Designing a minibinder against a bacterial STAS domain

The target was a bacterial STAS domain-containing protein, and the binder was a helical miniprotein of 93 residues.

Target sequence: MKNFDNGYLQIILTRKGGAVSMSWQGKSDDSNPSVSLNPYLEQLVNELKGDELFIEYNTLKYMNSSTVMPIMQFMKNLEAGGIKTMITYDSGSDWQRATFSALQALSCIMNNITVKAI

Starting binder sequence: MEKLAEIFKGLTSFTWFIYAVAKEILEYYLENGSPTEEKVIEALKKLLEELKEEYDNMPPDEQKILNKLAKAAKKGDLEAVKKELKREIEKIQ

Here is the predicted structure of the unmutated complex.
């Protein structure tokens, strides 16, 4: 599994047994982030089957509204792949709280995705 | 409230974001037939509540759209909700 790094946004993967941690760091401010993120995240879903995934957004400093689209597609693909996923975000950050409380509504209609504040 | 508009930078980006999430919830249900219509309506209502907290800060035309969406969701008219969400998302993009 490969990390993502476009100079501004980093996604760092750490595997420990059957669990994978994914940390989003830096800033996602590309005007069309789906172009690079969708293929990267789609390949990861194929590599994660049989694993448990922990996604940490709390270290992400900024994300534009366009980045929401690849995140939602990733959530749908993880759900379709049966990958048990916990997403965590920083409720002390106004933008993270607004973003991830809304994405929690999407997770509520899924079986394998949980979105939780820390 | 201006913090959220600033964070989403320059558009009715928060409104667009909420509508984009709502559209994905609805499309997920229509594509997969799950979980249930009741759970989908509940999720959509929770999302629209996020916008209702900003209601007094919205322009009148956005207030009218939110009222229409909330009314359609309360009736369980998912096709009306989908049609209105698609229209609003296309306007902003």
């Amino acid at each position: 599994m490969k990390n993502f790094d476009n100079g501004y946004l980093q996604i760092i993967l750490t595997r420990k047994g059957g669990a994978v941690s994914m940390s989003w760091q830096g800033k996602s401010d590309d005007s069309n982030p789906s172009v690079s993120l969708n293929p990267y995240l789609e390949q990861l879903v194929n590599e994660l089957k049989g694993d448990e995934l922990f996604i940490e957004y709390n270290t992400l400093k900024y994300m534009n509204s366009s980045t929401v689209m690849p995140i939602m597609q990733f959530m749908k693909n993880l759900e379709a792949g049966g990958i048990k996923t916990m997403i965590t975000y920083d409720s002390g950050s106004d933008w993270q709280r607004a973003t991830f409380s809304a994405l929690q509504a999407l997770s509520c209609i899924m079986n394998n995705i949980t979105v939780k504040a820390i | 409230m201006e913090k959220l508009a600033e964070i989403f930078k320059g558009l009715t980006s928060f409104t667009w974001f909420i509508y984009a999430v709502a559209k994905e919830i609805l499309e997920y249900y229509l594509e997969n037939g799950s979980p249930t219509e009741e759970k989908v309506i509940e999720a959509l209502k929770k999302l629209l509540e996020e916008l209702k907290e900003e209601y007094d800060n919205m322009p009148p035309d956005e207030q009218k759209i939110l009222n229409k969406l909330a009314k359609a969701a309360k009736k369980g008219d998912l096709e009306a909700v989908k049609k209105e969400l698609k229209r609003e998302i296309e306007k902003i993009q």

The site was a largely helical surface, with nonpolar target residues such as V68, M72, A102, A105, L106 and I109 alongside the charged K76, E79 and D94. The starting binder met it mainly through its second helix, assisted by the first and third helices and a loop. Each variant introduced mutations into the baseline, the leading binder at that point, and was compared with it. All structures and binding effects described here, however plausible, were computed and not measured.

The first variant, L4->I/F17->L, came out ahead in the prediction and became the baseline. In the second helix, F17 had lain against target V68, T99 and A102; the smaller leucine kept V68 and A102, and may have fitted more easily between them. In the first helix, I4 gave up a marginal contact. Binder K46 and L51 also reached the target, while K3 lost its salt bridge to target D94, so the gain had no single clear source.

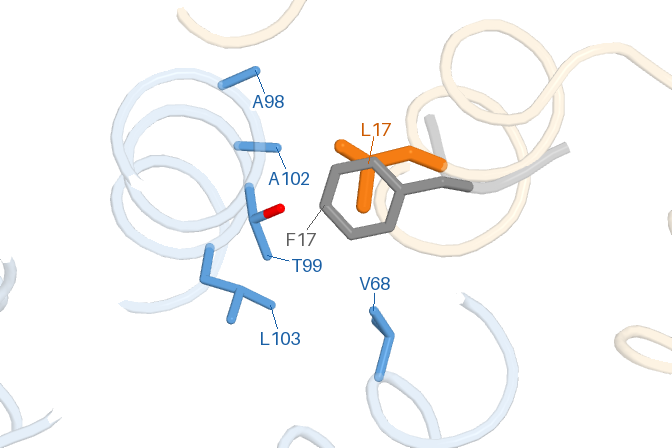
F17->L is shown near target V68, T99 and A102, with the old side chain gray, the new one orange and target residues blue. These views use one predicted model apiece and draw its polar contacts as dashes; the text follows the consensus of the predictions, so the two can differ.

A5->E/E31->I/L47->R was expected to be a much weaker binder, and no reliable complex emerged. Binder A5 and E31 had contributed little contact, but L47, in the third helix, had rested on target A102 and A105. These alanines offer nothing to compensate a buried charge, making arginine a likely cause.

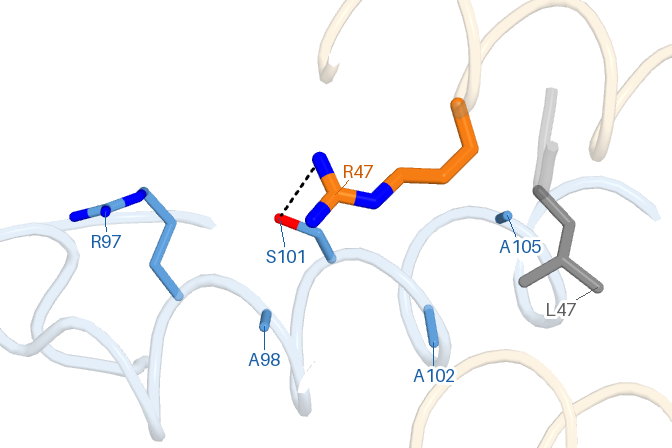
L47->R is shown near target A102 and A105.

With K39->R/E50->L, predicted affinity rose, and both third-helix mutations were carried forward. Where lysine had only grazed target I109, arginine lay against it and hydrogen-bonded to the backbone of target C108. Carbonyls near the end of a helix often lack partners, and arginine is well suited to reach them. L50 replaced a glutamate that had scarcely met target S101 with a nonpolar side chain covering S101 and A102. Either change could have helped, although the recent contacts of binder K46 and L51 disappeared.

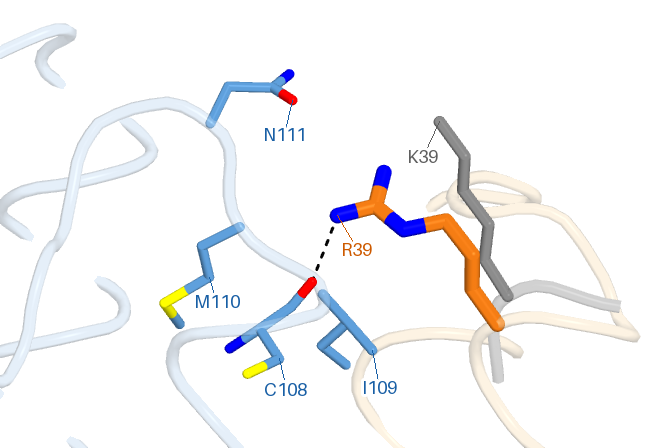
K39->R is shown beside target C108, I109, M110 and N111.

E24->T/I25->M/P35->I was predicted to bind better and became the new baseline. In the second helix, T24 still touched target M72 and K76 but gave up the salt bridge to K76, and M25 met the same target A105, L106 and I109 as isoleucine had. In the loop, I35 took over the proline's contact with target I109. Binder R39 gained a hydrogen bond to target N111, while L17 lost touch with target A102. A closer nonpolar fit was possible, but the individual contributions could not be separated.

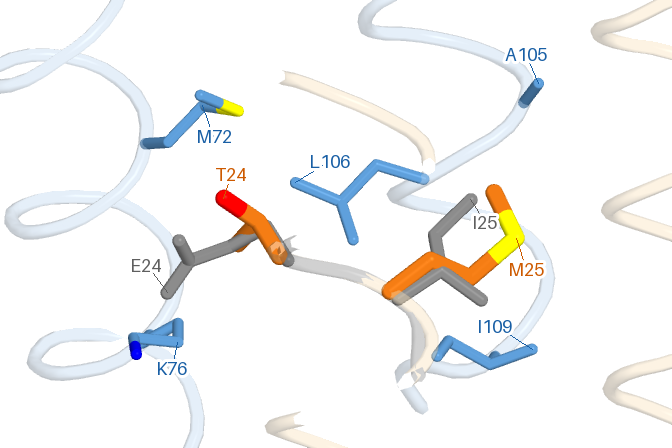
I25->M and E24->T are shown with target M72, K76, A105, L106 and I109.

Predicted affinity fell sharply with F14->N/L47->A/D56->A, which could not be placed reliably on the target. F14, in the second helix, had covered target A98, and L47 had covered target A102 and A105, whereas D56 had no lasting contact. Shrinking both large hydrophobic side chains probably left this alanine-rich surface poorly covered.

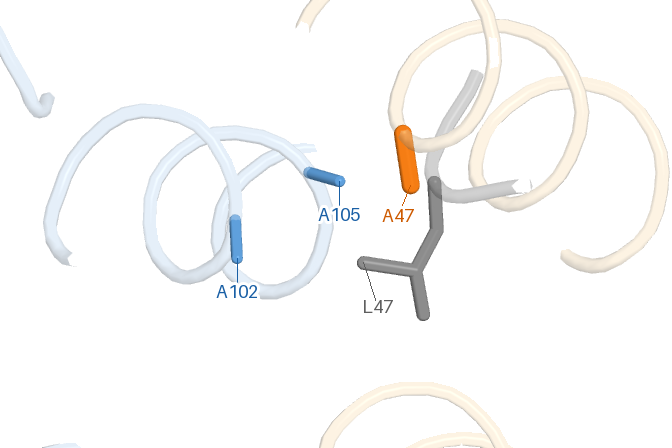
L47->A is shown opposite target A102 and A105.

Y28->M/L44->Q came out behind in the prediction. In the second helix, methionine kept the tyrosine's contacts with target K76 and I109 and added M110, so lost contacts did not explain the result. Position 44 stayed clear of the target with either residue, but a polar glutamine there may have disturbed the binder's own packing.

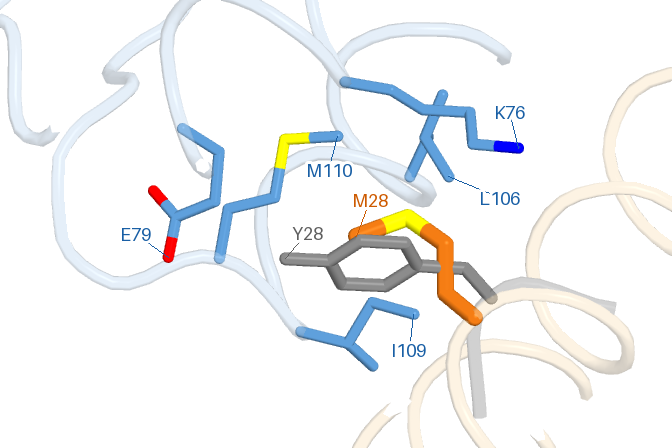
Y28->M is shown near target K76, I109 and M110.

I7->F/L47->S/L50->N was predicted to bind far worse. In the first helix, I7 had leaned on target D94 and W95, and phenylalanine held neither. S47 kept target A105 but lost A102, and N50 left target S101 and A102 to brush Q104. A new salt bridge between binder E54 and target R97 apparently could not make up for the lost nonpolar contact.

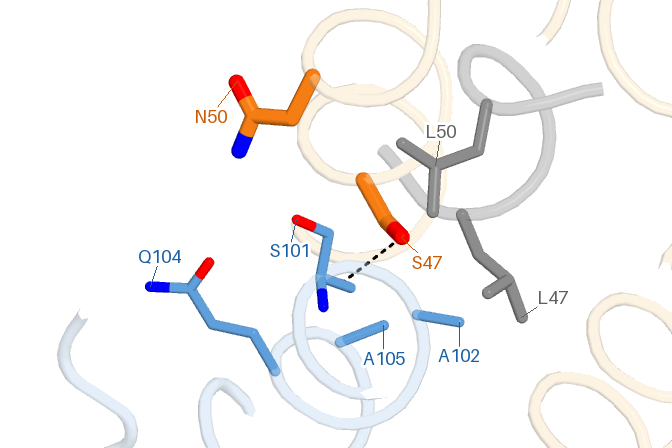
L47->S and L50->N are shown with target S101, A102, Q104 and A105.

A20->V/L47->Y was expected to hurt greatly and gave no trustworthy binding arrangement. A20, in the second helix, had sat just within reach of target M69 and M72, where a branched valine might not fit. Tyrosine may likewise have been too bulky for the leucine's place against target A102 and A105. Both mutations added volume, and either could have held the helices apart.

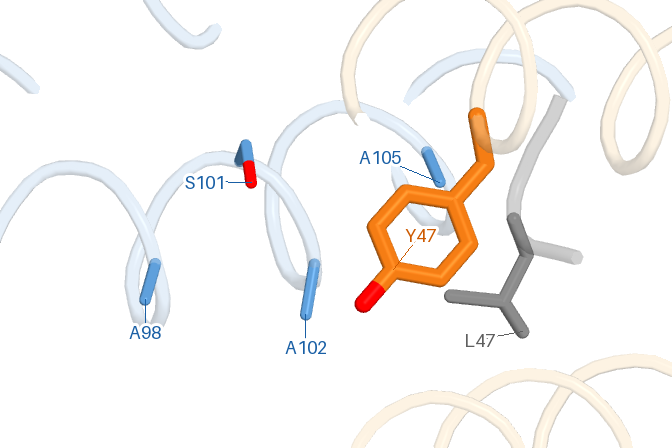
L47->Y is shown near target A98, S101, A102 and A105.

W16->R/Y28->M left predicted affinity about unchanged, and the baseline stood. Arginine gave up the contacts that the second-helix tryptophan had made with target S65 and M69, while M28 again added target M110. Binder E27 and E31 formed salt bridges with target K76, possibly offsetting the loss. Neither aromatic ring appeared indispensable, which cast more suspicion on L44->Q in the earlier pairing.

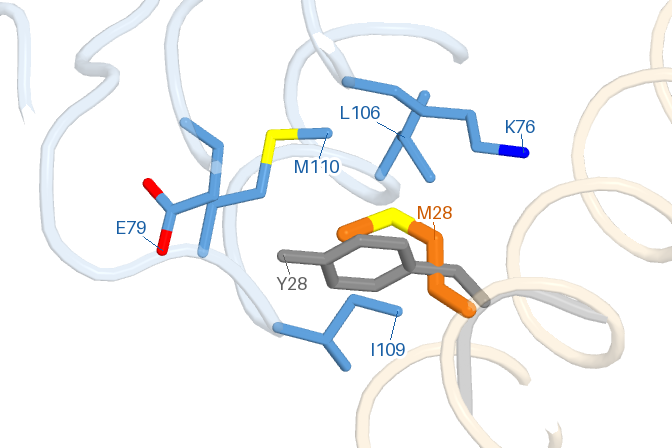
Y28->M is shown with target K76, E79, I109 and M110.

Y28->M/L47->A was expected to be a weaker binder. M28 made the same contacts as before, but A47 lost target A102 and only skimmed A105. Binder L50 also lost target A102. Since M28 had been tolerated alongside R16, the shortened side chain at position 47 was the likelier cause. The drop was milder than when L47->A accompanied F14->N and D56->A, suggesting that those mutations had carried a cost of their own.

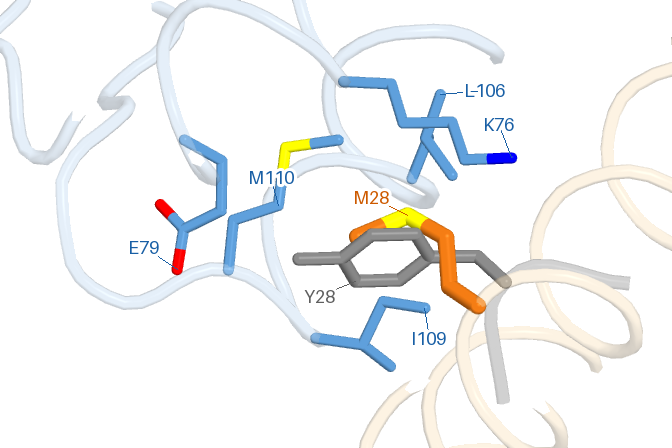
Y28->M is shown beside target K76, L106, I109 and M110.

I18->R/V21->I/E31->K came out far behind in the prediction, with no dependable complex. All lay in the second helix. I18 had been at the edge of contact with target A102, and V21 had nestled against target M72 and A102, so extra charge or bulk there may have been hard to accommodate. K31 also put a positive charge near target K76.

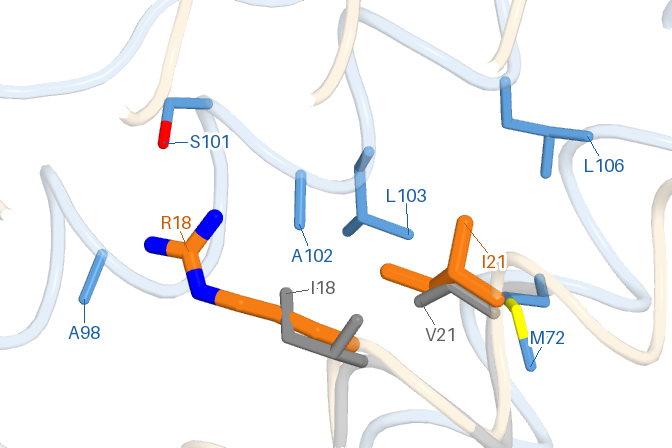
V21->I and I18->R are shown near target M72, A102, L103 and L106.

For F14->Q/T24->I/K46->V, predicted affinity fell steeply, and the binder's placement was uncertain. Glutamine removed the aromatic ring from target A98, isoleucine enlarged the side chain facing target M72 and K76, and valine replaced a third-helix lysine that had hardly reached target C108. As with asparagine earlier, a polar residue at position 14 was a plausible cause, though neither was tested alone.

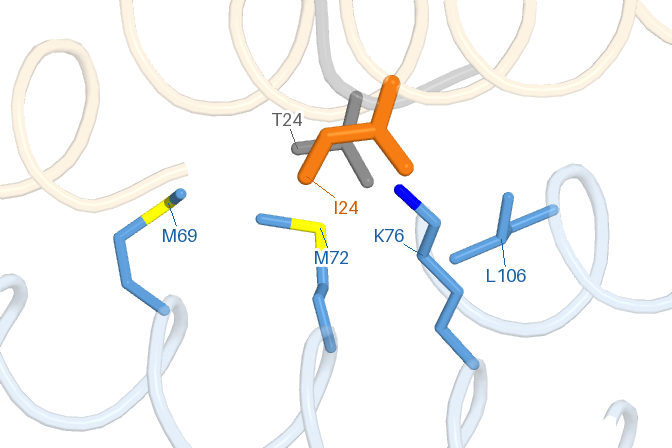
T24->I is shown near target M69, M72 and K76.

I18->V/L30->E was predicted to bind about as well as the baseline and was not kept. Valine lost the isoleucine's faint contact with target A102, and position 30, also in the second helix, remained away from the target. Binder I7 and F8 lost their contacts, while L17 regained target A102 and E31 paired with target K76. Neither mutated position seemed to carry much of the interface.

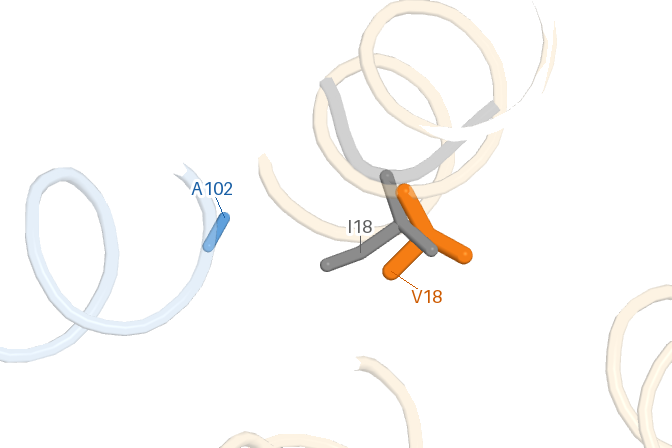
I18->V is shown beside target A102.

V21->I/Y28->E was expected to be a far weaker binder, and it sat differently on the target. I21 retained target M72 and A102 and also reached L103, while E28 kept target I109 but lost K76 despite their opposite charges. The extra methyl group at position 21 may have pushed the helix out of place, consistent with the earlier variant containing I21. Alternatively, glutamate may have been a poor neighbor for the nonpolar target I109.

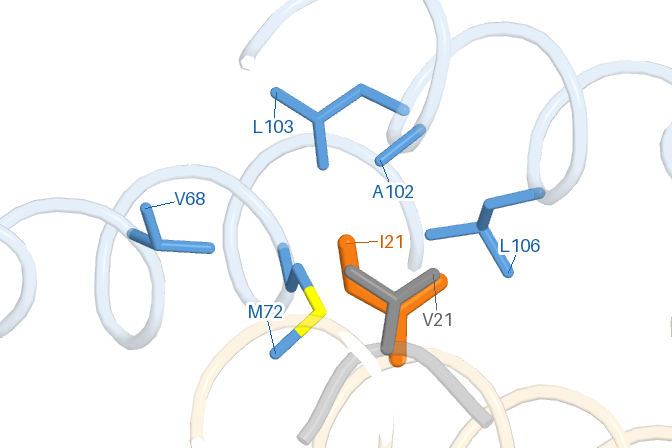
V21->I is shown with target M72, A102, L103 and L106.

L17->D/I35->N was predicted to bind much worse, and no convincing complex formed. Binder L17 had covered target V68, and I35 had covered target I109. Aspartate and asparagine both pay heavily for leaving water, and these hydrocarbon side chains offer no hydrogen bonds in return, which probably accounted for the decline.

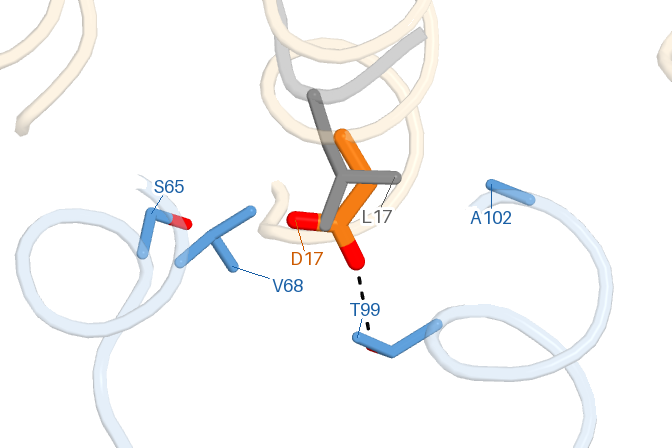
L17->D is shown near target S65, V68, T99 and A102.

A20->P/M25->H was expected to hurt severely and also left the binding arrangement unresolved. Proline, replacing the alanine near target M69 and M72, would interrupt backbone hydrogen bonding in the middle of the second helix. Histidine put a rigid, polar ring where methionine had fitted against target A105, L106 and I109. Either could explain the result.

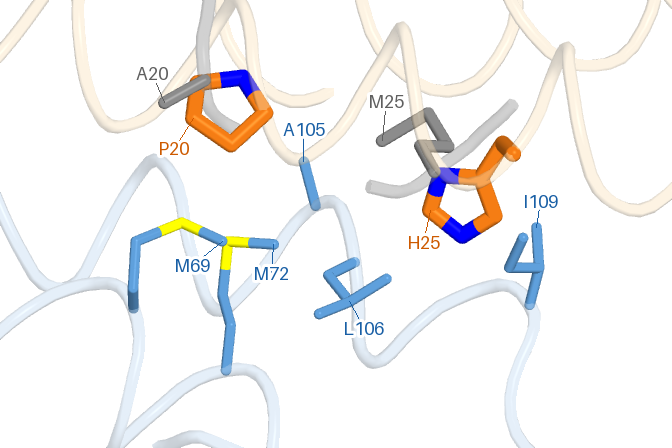
M25->H and A20->P are shown with target M69, M72, A105, L106 and I109.

M1->W/W16->H/L50->N came out level in the prediction and did not replace the baseline. The N-terminal tryptophan only brushed target M69, and H16 lost target S65 and M69. N50 lost target A102 but stayed against S101, hydrogen-bonding to its backbone and to target Q104. Position 50 thus seemed able to accept a polar residue that found partners, so the earlier decline with N50 more likely involved F7 or S47.

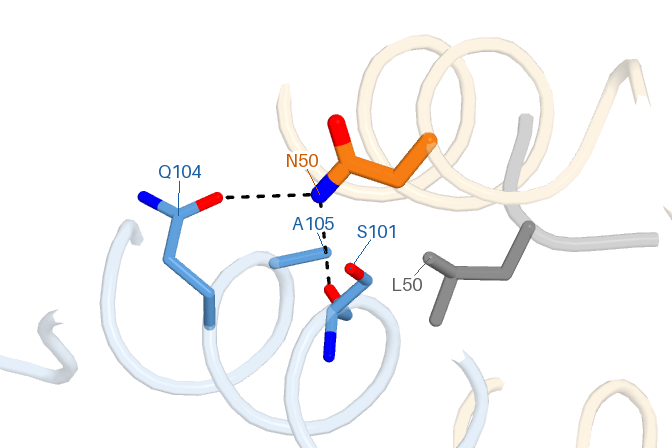
L50->N is shown near target S101, Q104 and A105, with the old binder laid onto the new pose.

With F8->L/A43->R, predicted affinity fell substantially. In the first helix, leucine lost the phenylalanine's contact with target A98. In the third, arginine pressed against target C108 and I109, which alanine had only just reached. Meanwhile, binder R39 lost its hydrogen bonds to target N111 and the backbone of M110, and Y28 moved from target K76 to E79. The new arginine may have crowded its neighbor R39, trading well-placed hydrogen bonds for bulk.

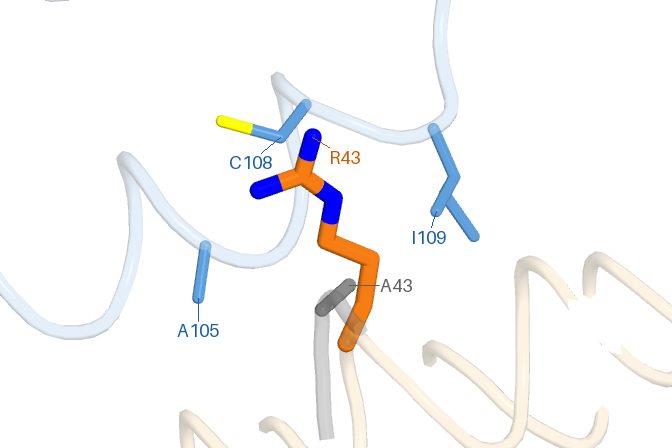
A43->R is shown beside target A105, C108 and I109.

The best design overall was therefore the baseline carrying L4->I/F17->L/E24->T/I25->M/P35->I/K39->R/E50->L. It was predicted to bind far better than the starting design, and its interface was modelled with confidence.

Final binder sequence: MEKIAEIFKGLTSFTWLIYAVAKTMLEYYLENGSITEERVIEALKKLLELLKEEYDNMPPDEQKILNKLAKAAKKGDLEAVKKELKREIEKIQ

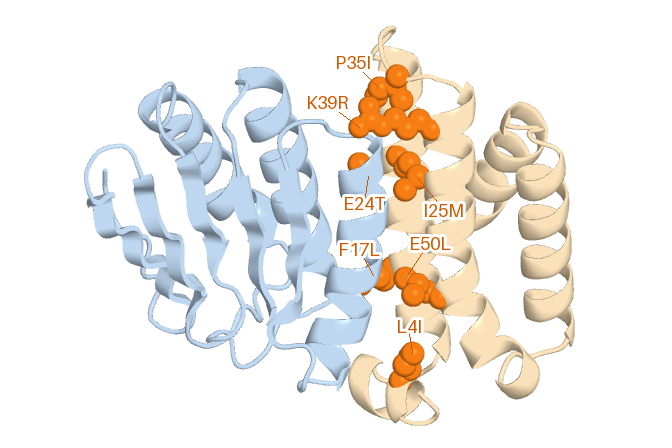
The final complex is shown with the target pale blue, the binder pale orange and the side chains that differ from the start as orange spheres.

The predictions favored closely fitted nonpolar side chains over the target's alanines and their hydrophobic neighbors. The most consistent evidence concerned binder L47, against target A102 and A105: every variant with a smaller, larger or charged residue there came out behind. The favored design also placed binder F8 and F14 on target A98, L17 on target V68, V21 between target M72 and A102, M25 on target A105, L106 and I109, and Y28 and I35 on target I109. At the end of that target helix, it used arginine at position 39 to hydrogen-bond to N111 and the backbone of C108 and M110.

Binder positions 16 and 30 appeared more forgiving, position 28 tolerated methionine, position 50 accepted leucine or a hydrogen-bonded asparagine, and the salt bridge from position 24 proved dispensable in the models. The predictions disfavored polar or charged residues at binder positions 14, 17, 25, 35 and 47, added bulk at 20, 21 and 43, and proline within the second helix. Because mutations were always made together, these preferences remained inferences from the pattern across variants.